Scientist: The target is a Rieske domain-containing protein from Agrilactobacillus: MADIPLKMGLEVQNGAQSMAIFKLSDTEVYAIGNICPHRQGPLADGMVTGKAVICPLHSWQISLLNGEPLLENAGKAGVPTYETIIEAGKLYVMVD

The starting binder is a 112-residue nanobody: EVQLVESGGGLVQAGGSLRLSCVASGITLSGNQVAWYRQPPGNERDWVATIYLSLEIYADSVKGRFTVSRDNAKNTLYLQMNSLEPEDTATYYCWDNNNRIWGQGTLVTVSS

Modelled complex:
Amino acid sequence: MADIPLKMGLEVQNGAQSMAIFKLSDTEVYAIGNICPHRQGPLADGMVTGKAVICPLHSWQISLLNGEPLLENAGKAGVPTYETIIEAGKLYVMVD
Amino acid sequence: EVQLVESGGGLVQAGGSLRLSCVASGITLSGNQVAWYRQPPGNERDWVATIYLSLEIYADSVKGRFTVSRDNAKNTLYLQMNSLEPEDTATYYCWDNNNRIWGQGTLVTVSS
């Protein structure tokens, strides 16, 4: 956990899927699909603001909580989310 | 020359355990995103587990039974496989995502 950077995305592959991991604190980590639904921008490269990430290509804001677009893009297609578990200083992501 | 070499495969009865090793040469595994995959006979290669920093991710079918780990001093990735089932039978491959290379594979056969 300590070696995971704060408020910076990590891109992780789990087979064919690409995920973005965002650590907001030692007890608050989010895992979402990495591919922005608009133009496939990598969300792991986006800027974290509050509990959302700003896609680096066209500035869509995507909620880290539920993977849904926010503001003017609300109601459009989002990204999947994955449950995270922090245990004994390790981060586990529940995929599939 | 860059390579990943898996070992530790073999024949084991259901309920048994094996530990696989993947030794890297020509590259350093520490700090890289590294993973285990497996290819059951006659099927495509399936993802098993990934380790990256303190992050560990497991396929649902192996959670609680398999543990991925890394020994940076030995430049080696491990897969501890417990409570093995016949459906775990496959050739197991090591993958370094940063360098995009595969190992040669090690065969695991689980008999009932």

Numbering each chain sequentially, without an antibody scheme, how does the binder sit?

Colleague: Mostly through its CDR2 loop, which lies along a target strand. Binder S54 and E56 form backbone hydrogen bonds with target L91, while binder L55 and I57 cover target V12, L91, V93 and V95 between them. From CDR1, Q33 hydrogen-bonds to the target backbone at E11 and Q13. No measurements stand behind these structures or outcomes; all are computed predictions.

Scientist: The first step is L53S, L55H and Y58V. Where does it land relative to the starting baseline?

Colleague: Far below it in predicted binding. These CDR2 positions originally touch target D3, L10, V12, L91 and Y92, and the variant finds no reliable placement. Lost hydrophobic packing is a plausible cause, but no single substitution can be blamed.

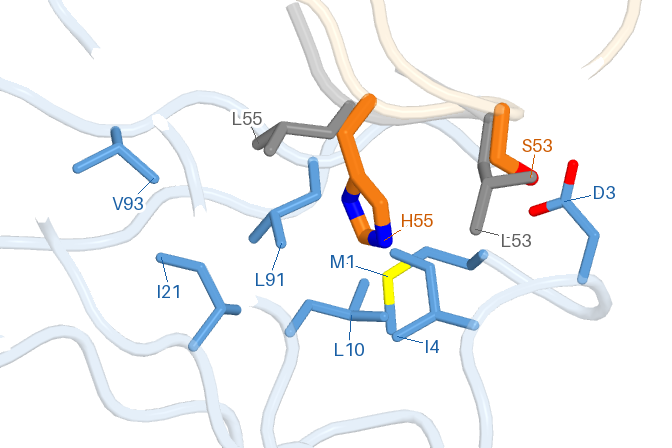
L55H and L53S are overlaid on the earlier pose, with old side chains gray, new ones orange and target residues, including L10 and L91, blue. These views use one predicted model apiece and draw its polar contacts as dashes; the text counts only contacts that most of the models share.

Scientist: How do Q33R, S54T and Y58F change binding?

Colleague: They leave predicted binding about as it is, so the baseline stays. The pose shifts: binder R33 reaches target G9 and L10, and T54 loses the serine's hydrogen bonds. Binder F58 gains backbone bonds to target L91 and V93, which may compensate.

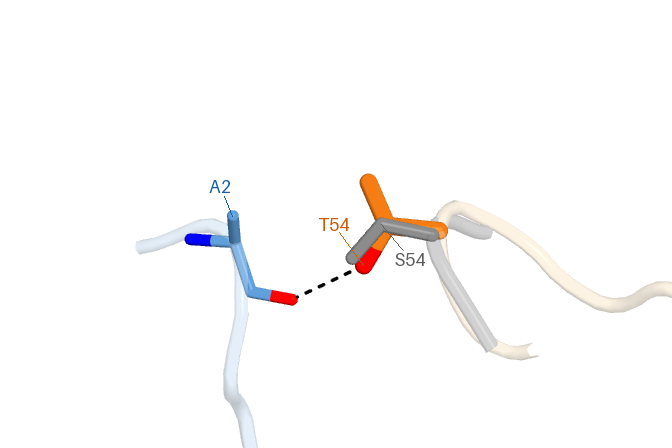
S54T is shown near target A2, with the old binder overlaid on the new pose.

Scientist: Is the effect of L53M with L55D positive, negative or null?

Colleague: Strongly negative in the prediction, with no dependable pose. Binder L55 lies against target V12 and L91, where burying a charged aspartate is probably costly, although L53M may contribute.

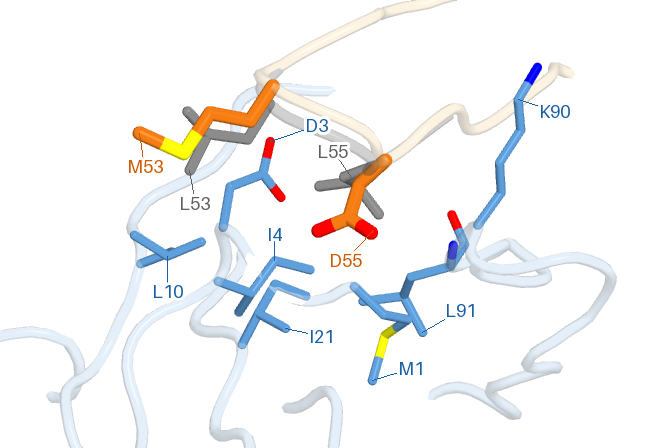
L55D and L53M are overlaid on the earlier pose near target D3, L10 and L91.

Scientist: Would Y52R with L55Q disrupt binding?

Colleague: Yes, severe disruption is predicted, and no convincing complex forms. The original side chains cover target L10, V12 and L91, a greasy surface that presumably offers charged or polar replacements little in return for shedding water.

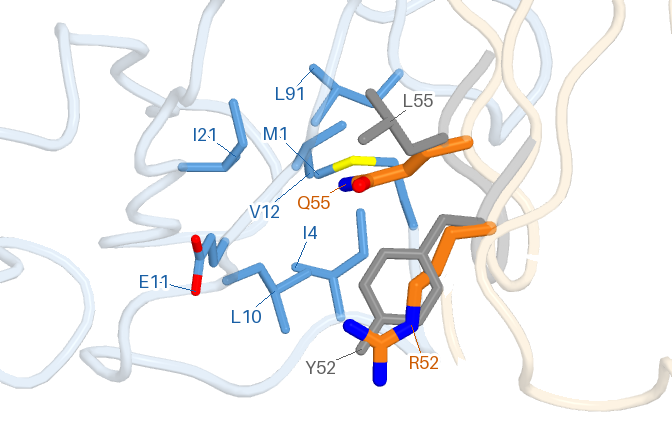
L55Q and Y52R are overlaid on the earlier pose near target L10, V12 and L91.

Scientist: Should L55I, A59R and N97H go into affinity maturation?

Colleague: Yes; they boost predicted binding, and this becomes the baseline. Binder I55 keeps target L91 and trades V12 for I4 and I21. In CDR3, H97 rests against target Q13, which asparagine only grazes, while binder position 59 makes no lasting contact either way. Better packing may explain the gain, but this step cannot divide the credit.

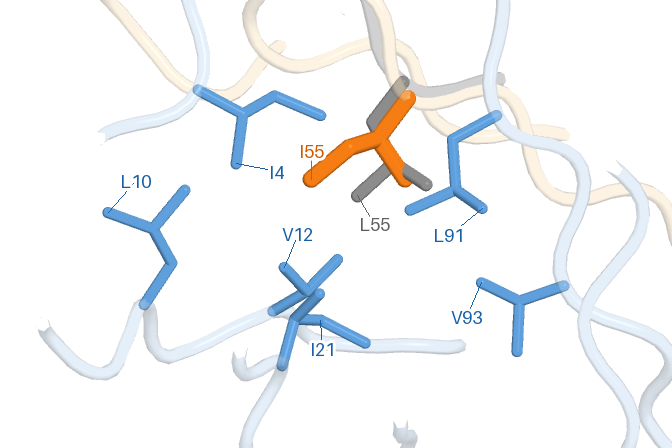
L55I is shown among target I4, V12, I21 and L91.

Scientist: Where does E56Q land relative to the baseline?

Colleague: On par, as modelled, so E56 stays. Glutamine loses the salt bridge to target K90 but keeps the backbone bonds to L91 and V93 and the contact with Y92. The charge looks dispensable.

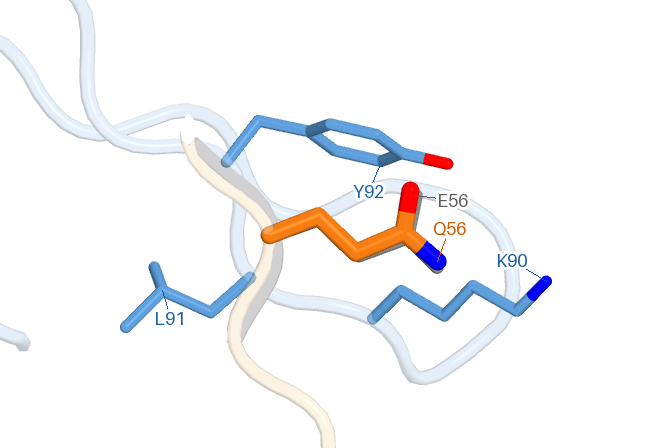
E56Q is shown beside target K90, L91 and Y92.

Scientist: Briefly, what do Y52F and L53G do to binding?

Colleague: They erode predicted binding. Binder F52 keeps target V12 but loses L10, and G53 hardly reaches target D3. New backbone bonds to target V93 and V95 apparently cannot offset the lost packing, or perhaps glycine's added flexibility.

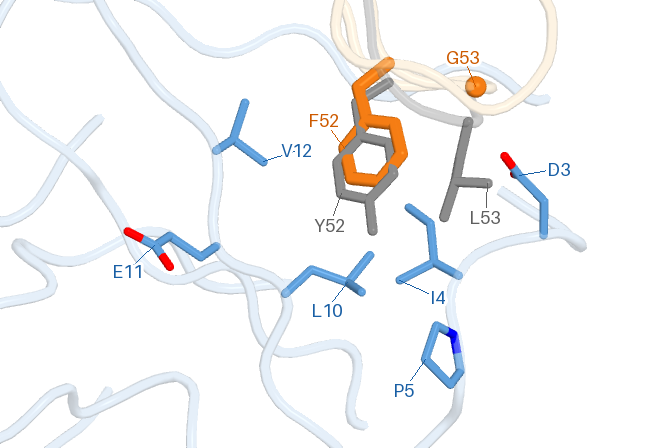
Y52F and L53G are shown near target D3, L10 and V12.

Scientist: Are Q33Y and H97N together positive, negative or null for affinity?

Colleague: Strongly negative, by prediction, leaving no trustworthy pose. A bulky tyrosine probably cannot reproduce glutamine's bonds to the target backbone at E11 and Q13. The histidine resting on target Q13 goes too, so the causes are entangled.

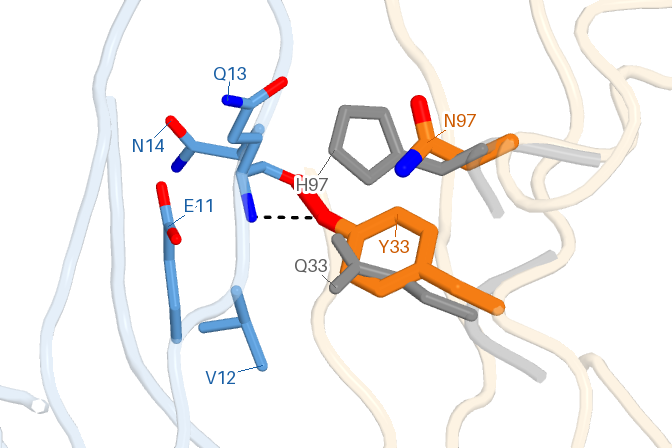
Q33Y and H97N are shown along target E11 to N14.

Scientist: Would Q33N with Y52L disrupt binding?

Colleague: Yes, modelled binding weakens. Binder N33, one carbon shorter than glutamine, keeps the bond to target E11 but loses Q13 and V12. Binder L52 keeps target V12 and loses L10. Shorter reach at either position could be responsible.

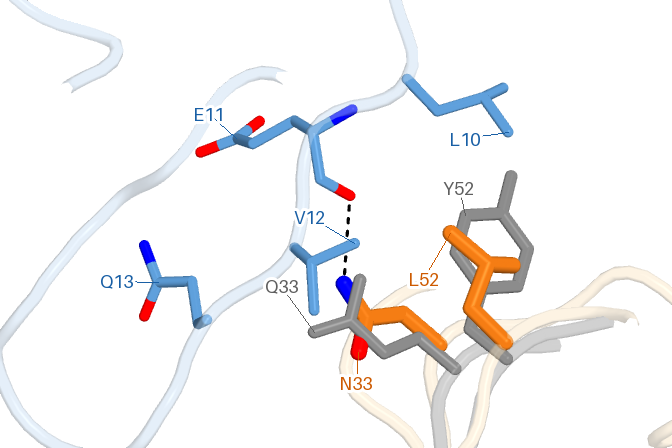
Q33N and Y52L are shown along target L10 to Q13.

Scientist: Should Q33N, I57V and H97K be carried forward?

Colleague: No; they are expected to undermine binding. Binder K97 gains a salt bridge to target E11, and N33 still bonds to target E11 and Q13, though differently. However, binder positions 33, 52 and 57 all lose target V12, which may outweigh binder I55 picking it up.

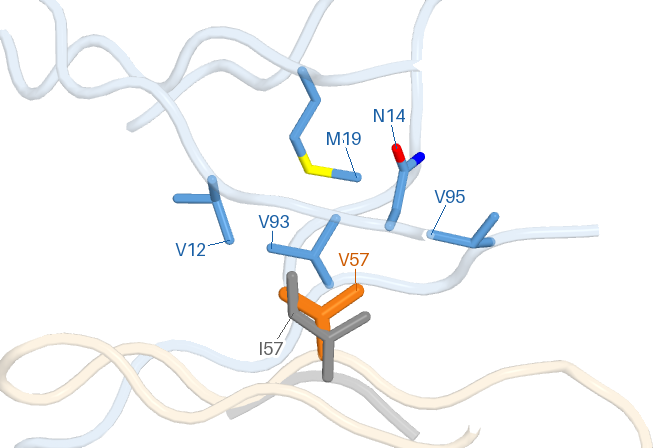
I57V is shown near target V12, V93 and V95.

Scientist: Where does the variant with Q33P and Y58N land?

Colleague: Far below the baseline in the prediction. Proline has no side-chain amide to offer the target backbone, and position 33 loses its hold. Binder N58 only brushes target V95, whereas tyrosine lies against Y92. Loosening two strands' contacts at once may explain the size of the drop.

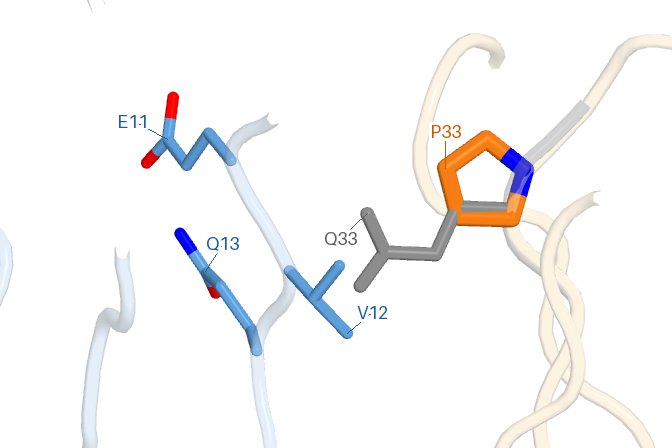
Q33P is shown beside target E11, V12 and Q13.

Scientist: How does I57Y change binding?

Colleague: It sharply erodes predicted binding, and no reliable pose emerges. Isoleucine fits among target V12, V93 and V95, a space that is probably too tight for a tyrosine ring.

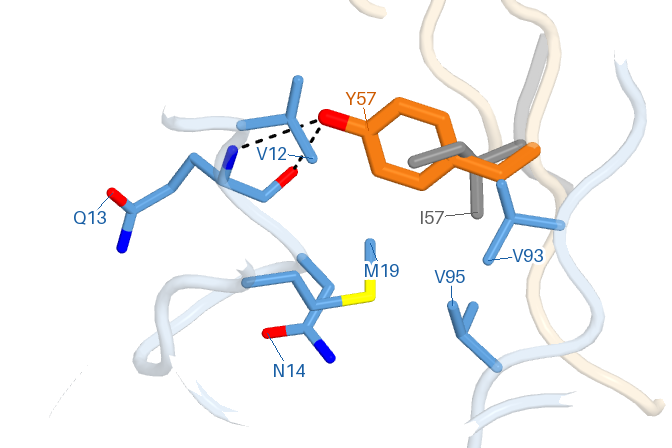
I57Y is shown among target V12, M19, V93 and V95.

Scientist: Is the effect of I55L positive, negative or null?

Colleague: Negative for computed affinity. Restoring leucine gives up target I4 and I21 for V12 and V93, while keeping L91. This isolates position 55 and supports a share for isoleucine in the earlier gain. The two residues are isomers, so the preference seems to be about shape.

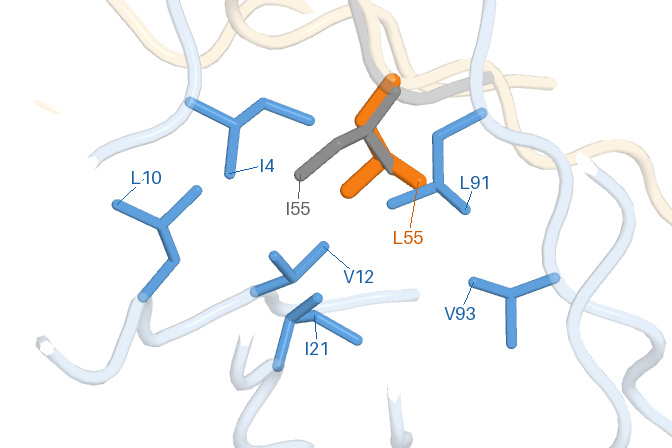
I55L is shown among target I4, V12, I21 and L91.

Scientist: Would Y52V disrupt binding?

Colleague: No, predicted binding looks undisturbed, and the baseline keeps Y52. Valine only skims target L10 and V12. Elsewhere, a bond to the target backbone at Q13 goes, while others appear at G15 and V95. The ring seems nonessential, which casts suspicion on the companion substitutions in earlier steps involving position 52.

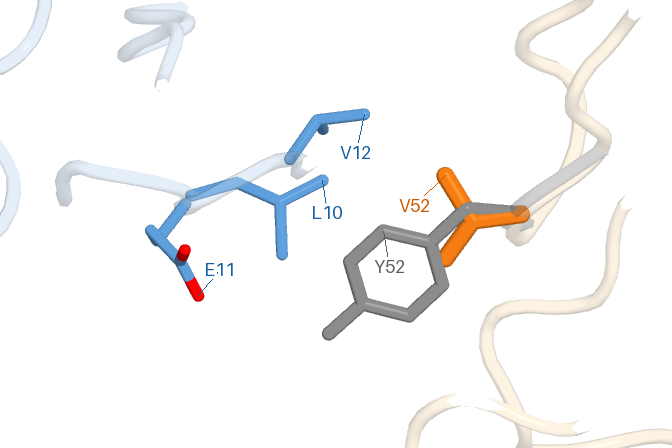
Y52V is shown beside target L10, E11 and V12.

Scientist: Does S54N belong in the maturation round?

Colleague: No; it lowers predicted affinity. Asparagine keeps the bond to target L91 and one to D3, but loses the second to D3 and the one to M1. Despite backbone bonds gained elsewhere, the small serine seems better suited to the target's N-terminus.

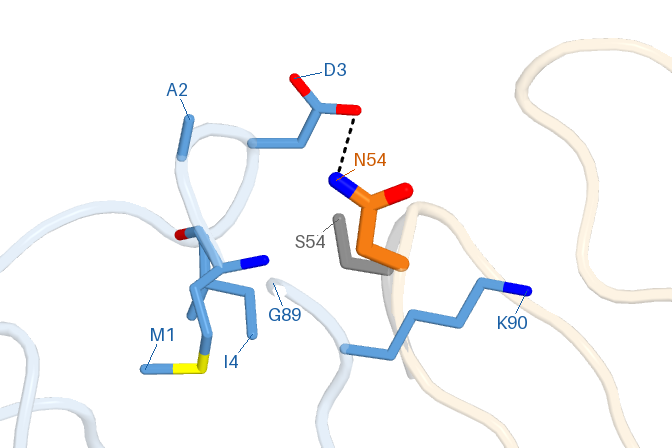
S54N is shown near target M1, A2 and D3.

Scientist: Where does I57V alone land?

Colleague: Above the baseline in predicted binding, and it is carried forward. Valine keeps target V93 and releases V12 and V95. Next door, binder Y58 gains backbone bonds to target V93 and V95 and shifts its packing from Y92 to M94. A smaller side chain may let the strands pair more closely. The earlier loss with I57V therefore probably comes from Q33N, H97K or the combination.

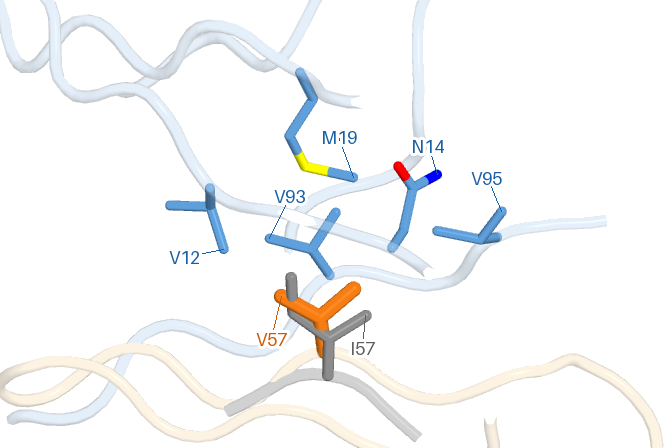
I57V is shown among target V12, M19, V93 and V95.

Scientist: How do V34L and T50V change binding?

Colleague: They boost modelled binding, and both join the baseline. Binder V50 exchanges threonine's hydrogen bond to target Q13 for packing against V12, and binder Y58 regains target Y92. A methyl in place of a hydroxyl plausibly suits that nonpolar spot. Binder position 34 has no persistent contact before or after, but could help indirectly.

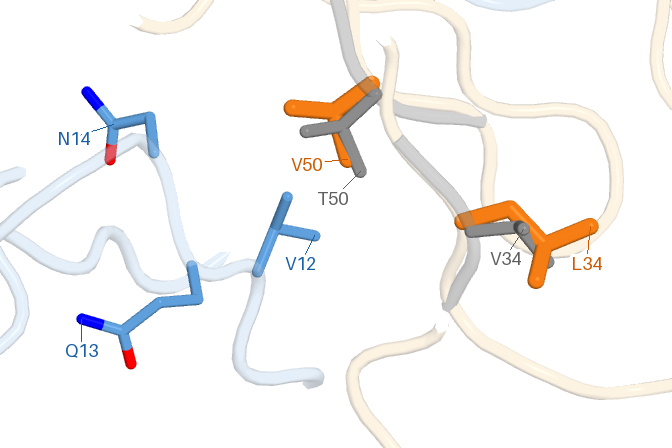
T50V and V34L are shown with target V12, Q13 and N14.

Scientist: Is the effect of S54R with Y58T positive, negative or null?

Colleague: Strongly negative, as computed. Binder R54 forms a salt bridge with target D3 but loses serine's hydrogen bond to M1. Binder T58 gives up target Y92 and M94, and the backbone bonds from binder positions 58 and 60 disappear. The charge pair apparently cannot make up for that unzipping.

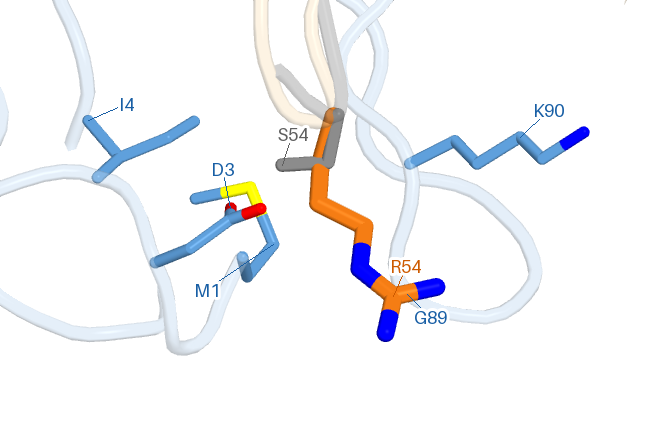
S54R is shown near target M1, D3 and K90.

Scientist: Would S54P disrupt binding?

Colleague: Yes, predicted binding falls, so serine stays. The bonds to target M1, D3 and L91 all vanish, and binder L53 leaves target D3. Proline has neither a hydroxyl nor a backbone NH to donate, which likely explains the loss.

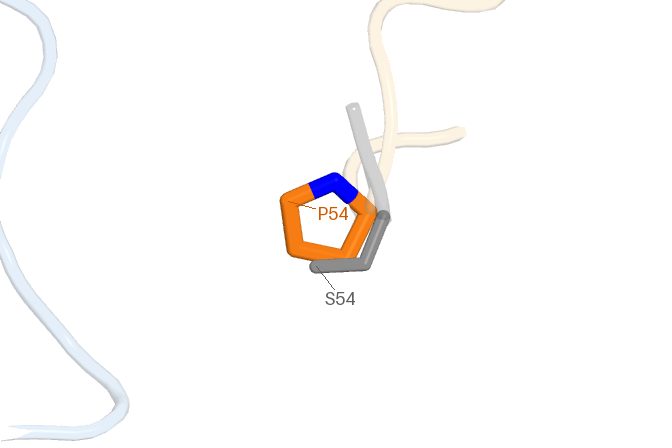
S54P is shown with the old binder overlaid on the new pose and no target residue close enough to draw.

Scientist: Which design is best overall?

Colleague: The one carrying V34L, T50V, L55I, I57V, A59R and N97H, which has a confidently modelled interface and is predicted to bind far better than the start: EVQLVESGGGLVQAGGSLRLSCVASGITLSGNQLAWYRQPPGNERDWVAVIYLSIEVYRDSVKGRFTVSRDNAKNTLYLQMNSLEPEDTATYYCWDHNNRIWGQGTLVTVSS

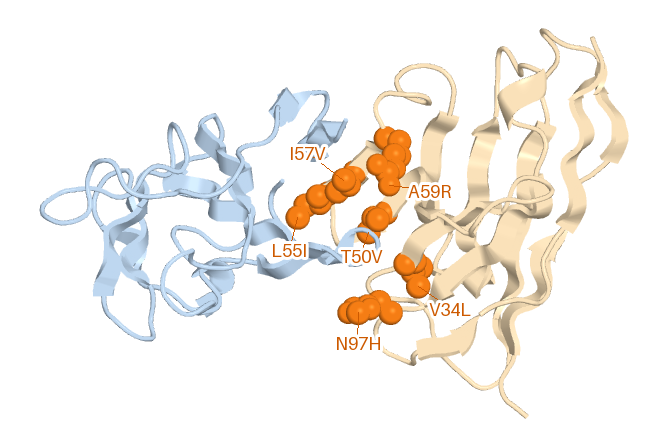
The final complex is shown with the target pale blue, the binder pale orange and side chains that differ from the start as orange spheres.

Scientist: What does this target want from a binder?

Colleague: The predictions favor backbone pairing along target L91 to V95, supplied by binder positions 54, 56, 58 and 60. Around it they favor compact, branched hydrophobic side chains: isoleucine at 55 against target I4, I21 and L91, and valine at 57 against target M19 and V93. Valine at 50 against target V12 also looks useful, though it appears only together with V34L. An aromatic residue seems preferred at 58, where tyrosine covers target Y92 and M94, but that position never changes alone.

Two polar binder residues anchor the pose: Q33 on the backbone of target E11 and Q13, and S54 at target M1 and D3. The only variant that replaces them without a predicted penalty sits differently. The charge at binder 56 and the ring at 52 look negotiable. The predictions argue against bulk at 57, against proline or asparagine at 54 and, from combined substitutions only, against polar or charged residues at 55 and shorter ones at 33.